# Shaping a nanobody interface against the antitoxin HicB

The starting design is a 116-residue nanobody modelled against a surface of the antitoxin HicB where a helix lies beside several strands. All structures and outcomes here are computed rather than measured, so they remain plausible but untested.

Target sequence: MKTSQMPRTLHARAYRDTGKWWTIEIPELTSTGPNGSTIIAIGGAVALKDVDQAARDLAAVWLDVDNDEITVEVTVELPEAAATMWAEANENEEHSREAAAAAARLRREAVQTLKKSGLTQADVARALGLSAQRISQLSH

Starting nanobody sequence: EVQLVESGGGLVQPGRSLTLSCAASGFISDIQASGWYRQAPGKQRELVAAISSRNTYYADSVKGRFTISRDNAKNSIYLQMNSLRPEDTALYYCAALERATQILYWGQGTQVTVSS

Predicted complex (target, then binder):
């Protein structure tokens, strides 16, 4: 029976070079070349969705271990211009989520306020122009 | 000391097959992993396939077409390349990682050219 301990975790970089694939480097997996240089485990995947599995397969082959003995956390590195655009998009999406959460909170507070003033759930639904199901969702 | 020597490259038509071989000119006592890299002009070196005692790795671009195998008795590795395409044109390098020393040995490469 295997222990329930977490598998060994390695860290990989994935980036796109001039080819049509993603290059995967695992710096923790190193070796010495014949001239004394340090050489890092390098692999690849055609699609980004396959990078995590490819990194795990590369590490398992390199270390000569079973796949369940390792986990590889992959950091995707984009060209700087694309990375900047992506980071800005993520920030905007986070702001959008925050705004949506604030709106949801305010809608729940409005429903509760109306119910405290004596309106039934049906009254609230009519007043706000929403379905009874939607008012029920906002009441939880 | 130890040299890896690739062979089996050449000029072939699309759709044809080649078998690459890699043999060591010296003794490597225990190979932890071995494999094939390729590099086309103007491109990064790409790992094509690798093999260890229980695992194999294939680049997505070659899955289903290429097969790596190893003959431990001969300290040799092979790459069977089927359904070759022009984009497979590259210099193919053999590599082997010795467990005890953690030295990665490389060959000088064998050219594969796939062209009409």
């Amino acid at each position: 029976m295997k222990t329930s301990q977490m598998p060994r975790t390695l860290h990989a970089r994935a980036y796109r070079d001039t080819g049509k694939w993603w290059t995967i480097e695992i710096p923790e997996l190193t070796s010495t070349g014949p001239n004394g240089s340090t050489i890092i485990a390098i692999g690849g995947a055609v699609a980004l969705k396959d990078v995590d599995q490819a990194a795990r397969d590369l590490a398992a082959v390199w270390l000569d271990v079973d796949n369940d003995e390792i986990t590889v956390e992959v950091t995707v590195e984009l060209p700087e211009a694309a990375a900047t655009m992506w980071a800005e998009a993520n920030e905007n999406e986070e702001h959008s989520r925050e705004a949506a959460a604030a709106a949801a909170r305010l809608r729940r507070e409005a429903v509760q306020t109306l119910k405290k003033s004596g309106l039934t759930q049906a009254d609230v639904a009519r007043a706000l122009g929403l379905s009874a199901q939607r008012i029920s969702q906002l009441s939880h | 000391e130890v040299q890896l020597v690739e062979s089996g490259g050449g000029l072939v038509q699309p759709g044809r097959s080649l078998t690459l071989s890699c043999a060591a000119s010296g003794f490597i006592s225990d190979i932890q992993a071995s494999g094939w890299y390729r590099q086309a002009p103007g491109k990064q070196r790409e790992l094509v396939a690798a093999i260890s005692s229980r695992n194999t790795y294939y680049a997505d671009s070659v899955k289903g077409r290429f097969t790596i195998s190893r003959d431990n008795a001969k300290n040799s590795i092979y790459l069977q390349m089927n359904s070759l395409r022009p984009e497979d044109t590259a210099l193919y390098y053999c590599a082997a990682l010795e467990r005890a020393t953690q030295i990665l040995y490389w060959g000088q490469g064998t050219q594969v050219t796939v062209s009409s």

Numbering runs sequentially along each chain rather than following an antibody scheme. HicB residues are always marked as the target's; all others belong to the nanobody.

The nanobody's second binding loop, CDR2, lies along the target helix that ends at target Leu63 and reaches the acidic loop beyond it. CDR1 meets the end of the same helix. CDR3 touches target Trp62 and Asp64 and runs beside the strand carrying target Thr32, while framework residues add contacts around the edge.

## Trial 1: Q32M

Variant Q32M is predicted to be a far poorer binder than the starting design. Gln32, in CDR1, hydrogen-bonds to the backbone of target Trp62 and rests against target Leu63. Methionine has a similar reach but cannot donate that bond, a likely cause of the decline. The variant cannot be placed reliably on HicB, so its contacts are unknown. Gln32 stays.

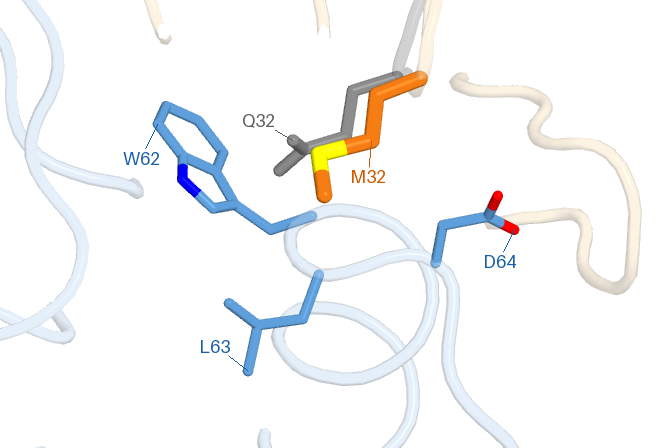
Q32M beside target Trp62, Leu63 and Asp64, with the old side chain in gray, the new one in orange and target residues in blue. The close-ups each come from a single predicted structure, whose polar contacts are dashed; the discussion ignores those that don't recur across predictions.

## Trial 2: I103T

Set against the starting design, I103T is computed to be about equivalent. Ile103, in CDR3, only grazes target Thr32 and Gly33, and threonine likewise just brushes target Thr32. Framework Trp106 gains a contact with target Pro34, without evident benefit. Hydrophobic bulk seems to matter little here, and the substitution is not kept.

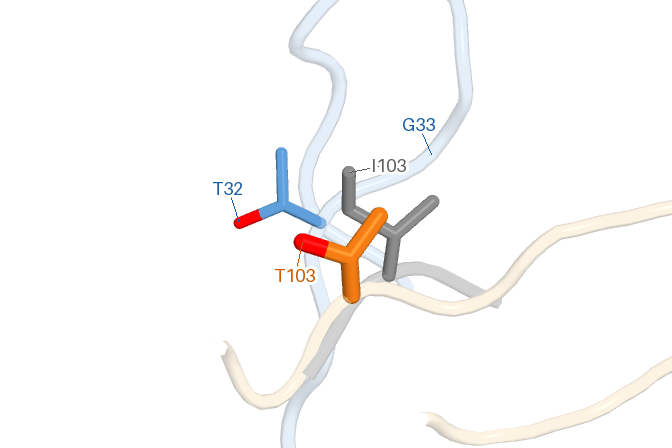
I103T with target Thr32 and Gly33.

## Trial 3: N55S

Following N55S, predicted binding to the target is enhanced. Asn55, in CDR2, lies against target Ala60 and Val61 and hydrogen-bonds to the backbone of target Val65. Serine keeps that bond and adds others to the backbone of target Ala60 and Val61, while neighbouring Arg54 gains packing and a backbone hydrogen bond with target Asp64. The shorter side chain probably lets the loop settle closer to the helix end. N55S is carried forward.

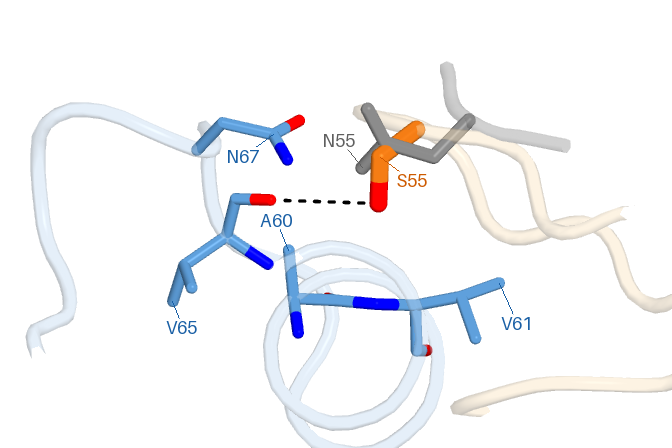
N55S with target Ala60, Val61, Val65 and Asn67.

## Trial 4: S53L

Variant S53L is modelled as a weaker binder than the best design so far. Ser53, in CDR2, hydrogen-bonds to target Asp64 through both backbone and side chain. Leucine retains only the backbone bond, and Ser55 loses its bonds to target Ala60 and Val61. The target carboxylate appears to prefer a polar partner, and Ser53 stays.

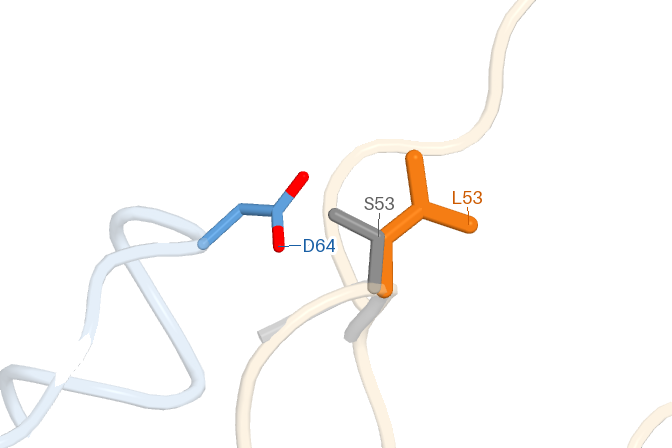
S53L with target Asp64.

## Trial 5: Y57I

Compared with the best design so far, Y57I is predicted to be worse. Tyr57, in CDR2, covers target Asp57, Leu58 and Val61 and hydrogen-bonds to the backbone of target Gly44. Isoleucine touches the same helix residues but has no hydroxyl to make that bond, which probably contributes to the decline. Packing also shifts elsewhere, and Arg54 loses its hold on target Asp64. Tyrosine is retained.

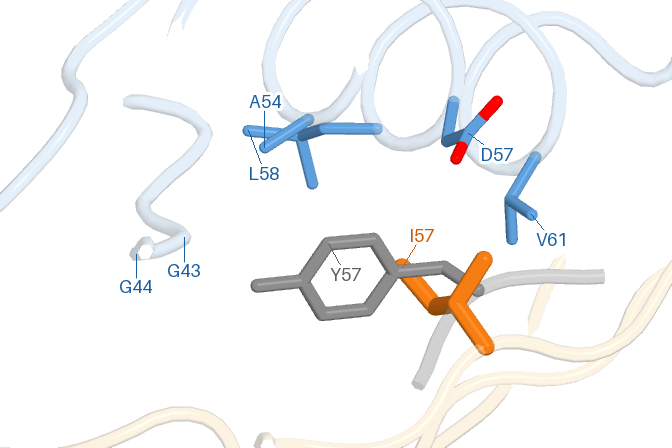
Y57I with target Gly44, Asp57, Leu58 and Val61.

## Trial 6: S53R

Following S53R, predicted binding is essentially unaltered. Arginine keeps the backbone bond to target Asp64 and replaces serine's side-chain bond with a salt bridge. Ser55 loses the same bonds as it does with S53L, so the contrast between arginine and leucine suggests that a polar link to target Asp64 is what matters. The best design so far keeps Ser53.

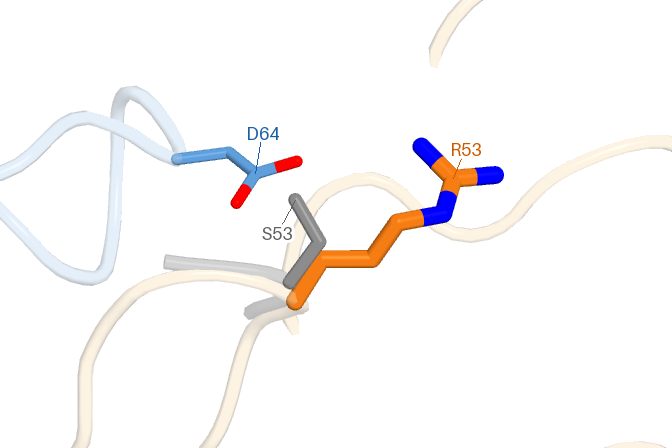
S53R with target Asp64.

## Trial 7: L97F

Variant L97F is expected to be a compromised binder. Leu97, in CDR3, sits against target Trp62. Phenylalanine preserves that contact and also reaches target Ser31, so the contacts alone do not explain the loss. The larger, rigid ring may fit the space less comfortably. Leucine stays.

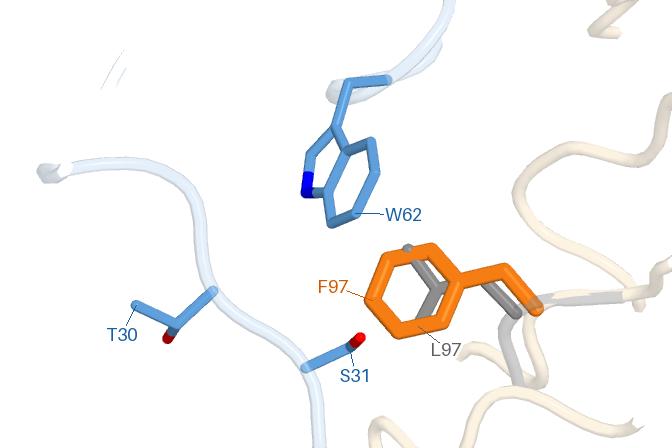
L97F with target Thr30, Ser31 and Trp62.

## Trial 8: I103R

Against the best design so far, I103R is computed to be better. Arginine, like isoleucine, only skims target Thr32, and no new contact accounts for the gain. Since neutral threonine makes no difference here, a longer-range effect of the positive charge is one possibility. I103R is carried forward alongside N55S.

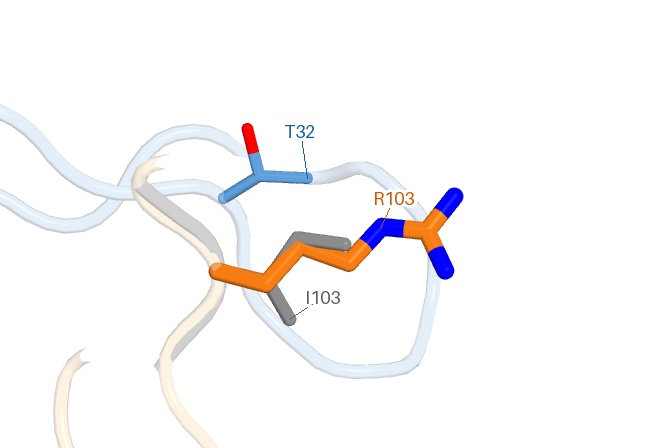
I103R with target Thr32.

## Trial 9: L97I

Following L97I, modelled binding is reduced. Isoleucine still meets target Trp62, which Ala33 now touches too, and Leu104 gains contact with target Ser31. Ser55, however, loses its bonds to target Ala60 and Val61. Taken with L97F, this suggests that leucine's particular shape matters beyond its hydrophobicity. The substitution is dropped.

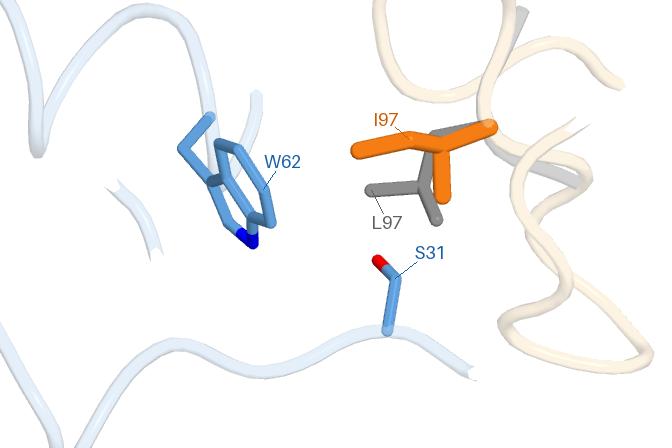
L97I with target Ser31 and Trp62.

## Trial 10: L104E

Variant L104E is predicted to be an improved binder. Leu104, in CDR3, pairs its backbone with that of target Thr32 and leans on target Ile39. Glutamate preserves the pairing and exchanges the hydrophobic contact for a hydrogen bond to target Ser31. A carboxylate is a good acceptor for a serine hydroxyl, which may explain the gain. L104E joins N55S and I103R in the best design so far.

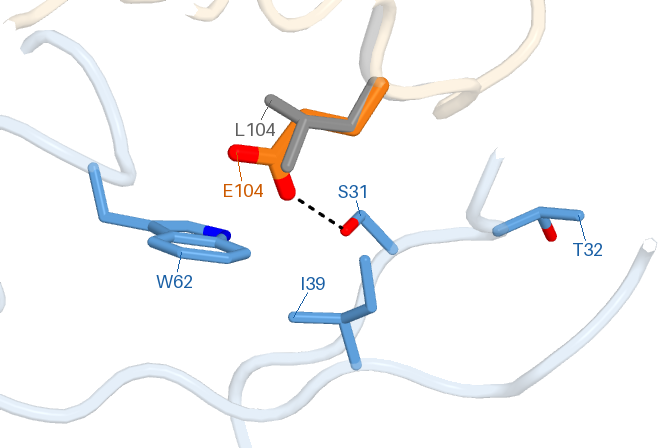
L104E with target Ser31, Thr32, Ile39 and Trp62.

## Trial 11: Q32T

Relative to the best design so far, Q32T is computed to be worse. The bond from Gln32 to the backbone of target Trp62 disappears, and threonine instead nestles against target Leu63 and Asp64, while Ala33 picks up target Val61. Although polar, threonine is probably too short to reproduce glutamine's bond. Gln32 is kept.

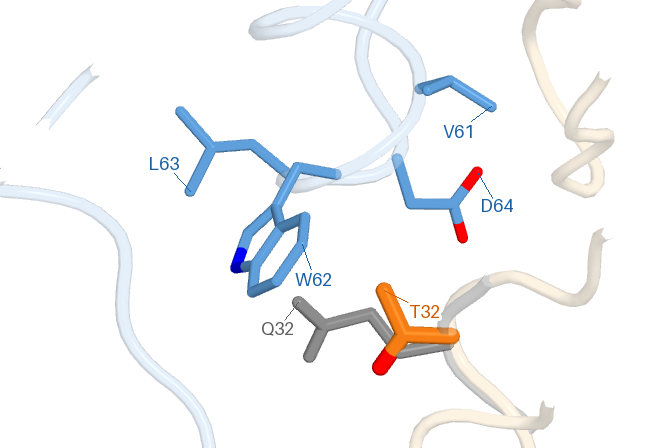
Q32T with target Val61, Trp62, Leu63 and Asp64.

## Trial 12: Q32M

Following Q32M, now made in the best design so far, predicted binding is sharply reduced. Methionine rests on target Leu63 but lacks glutamine's hydrogen bond to the backbone of target Trp62. The agreement with trials 1 and 11 suggests that packing cannot stand in for this bond. Glutamine again stays.

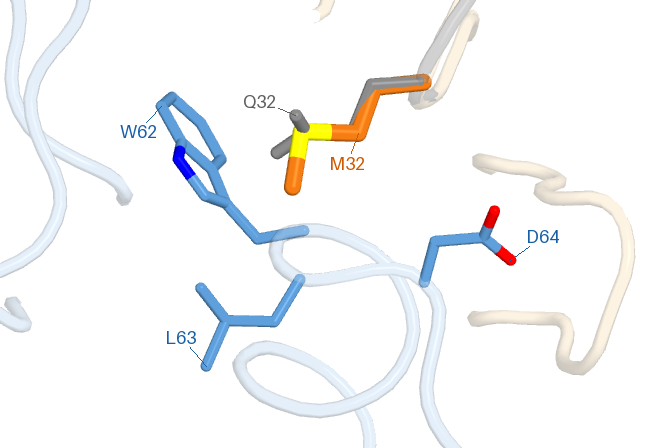
Q32M with target Trp62, Leu63 and Asp64.

## Trial 13: R103K

Variant R103K is modelled as a binder roughly equivalent to the best design so far. Both side chains make only glancing contact with target Thr32. Their interchangeability fits the idea that positive charge helps here, though it does not prove it. Arg103 remains.

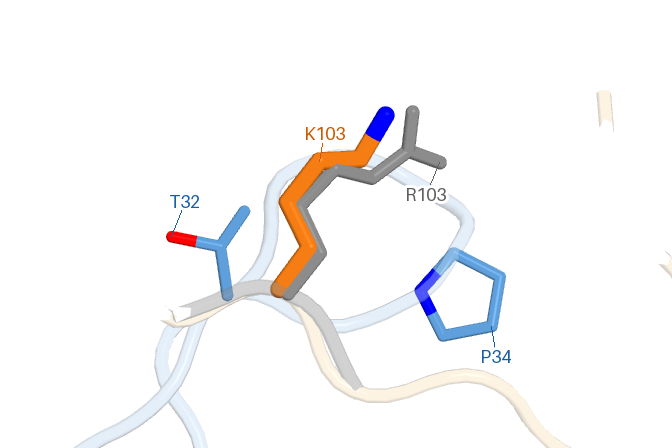
R103K with target Thr32 and Pro34.

## Trial 14: S52T

Set beside the best design so far, S52T is predicted to be far worse. Ser52, in CDR2, is tucked against target Val61 and Asp64, hydrogen-bonding to the backbone of the former and the side chain of the latter. The threonine variant has no trustworthy placement from which to read contacts. Because threonine retains a hydroxyl, crowding by its extra methyl group is the likely problem. Ser52 stays.

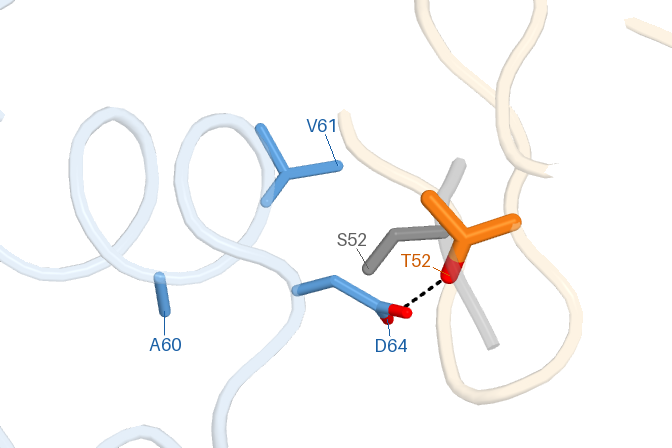
S52T with target Ala60, Val61 and Asp64.

## Trial 15: Q102H

Following Q102H, expected binding is about the same. Gln102, in CDR3, hydrogen-bonds backbone to backbone with target Thr32, and histidine does likewise. A main-chain contact can survive a change of side chain, which probably explains the tolerance. The substitution is not adopted.

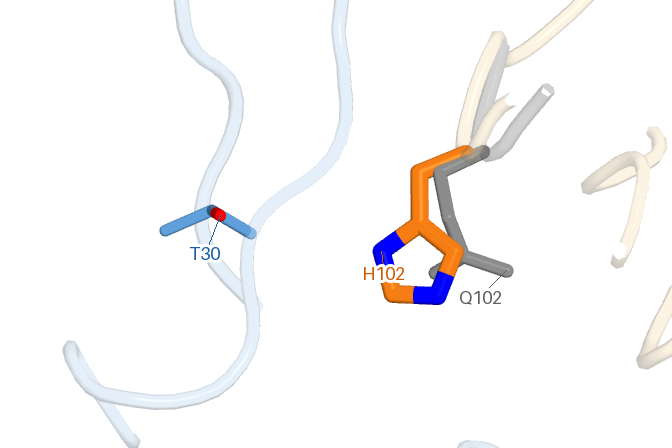
Q102H with target Thr30.

## Trial 16: Y57S

Variant Y57S is predicted to be a severely compromised binder. Its position on HicB is too uncertain to assign contacts. Serine is presumably too small either to cover target Asp57, Leu58 and Val61 or to reach the backbone of target Gly44 as tyrosine does. The milder loss with isoleucine, which keeps the packing, suggests that both ring and hydroxyl contribute. Tyr57 stays.

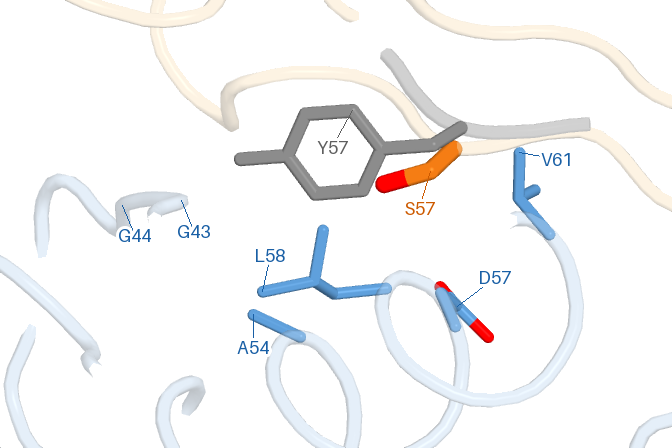
Y57S with target Gly44, Asp57, Leu58 and Val61.

## Trial 17: E104R

Compared with the best design so far, E104R is computed to be far worse. Like glutamate, arginine hydrogen-bonds to target Ser31 and pairs with the backbone of target Thr32. It also presses against target Trp62, while Ser55 loses its bonds to target Ala60 and Val61. Bonding to target Ser31 is therefore not enough, and glutamate's charge or size may be what sets it above both arginine and leucine. Glu104 is retained.

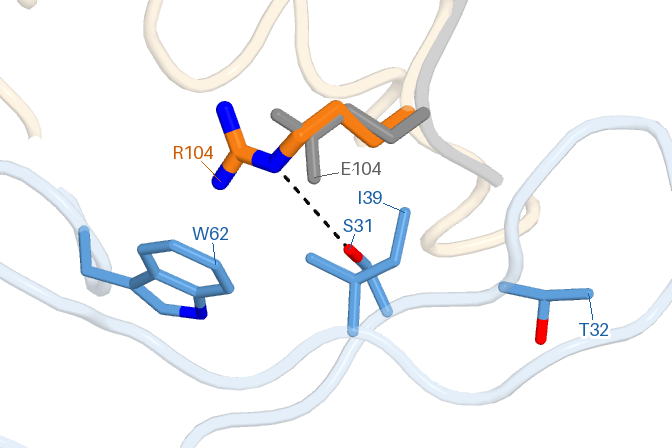
E104R with target Ser31, Thr32, Ile39 and Trp62.

## The resulting design

The best design overall carries N55S, I103R and L104E, and is predicted to be a far better binder than the starting design, with a confidently modelled interface.

Final nanobody sequence: EVQLVESGGGLVQPGRSLTLSCAASGFISDIQASGWYRQAPGKQRELVAAISSRSTYYADSVKGRFTISRDNAKNSIYLQMNSLRPEDTALYYCAALERATQREYWGQGTQVTVSS

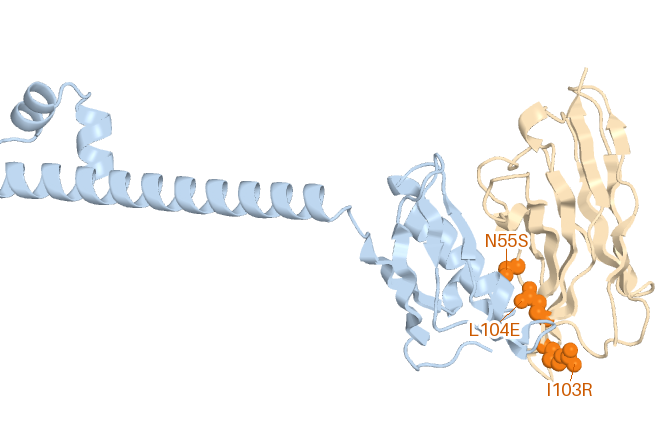
The final complex, with HicB in pale blue, the nanobody in pale orange and the side chains changed by N55S, I103R and L104E as orange spheres.

## What HicB wants from a binder

The predictions favor closely fitted hydrogen bonds around the helix end and adjoining loop, from target Ala60 to Val65. Small serines suit nanobody positions 52 and 55, while position 53 needs a partner for target Asp64, either serine or arginine. Gln32 supplies a long polar side chain that reaches the backbone of target Trp62, and Tyr57 both covers the helix and bonds to target Gly44. Arg54 and Arg99 form salt bridges with the target's acidic loop, though no substitution tests their value.

In CDR3, the predictions favor leucine at 97 against target Trp62, arginine or lysine at 103, and glutamate at 104 beside target Ser31. Position 102 contacts the target through its backbone and accepts glutamine or histidine.

The changes they disfavor are added bulk at 52, a nonpolar or shortened side chain at 32, a nonpolar one at 53, a smaller one at 57, an aromatic or beta-branched one at 97, and arginine in place of glutamate at 104.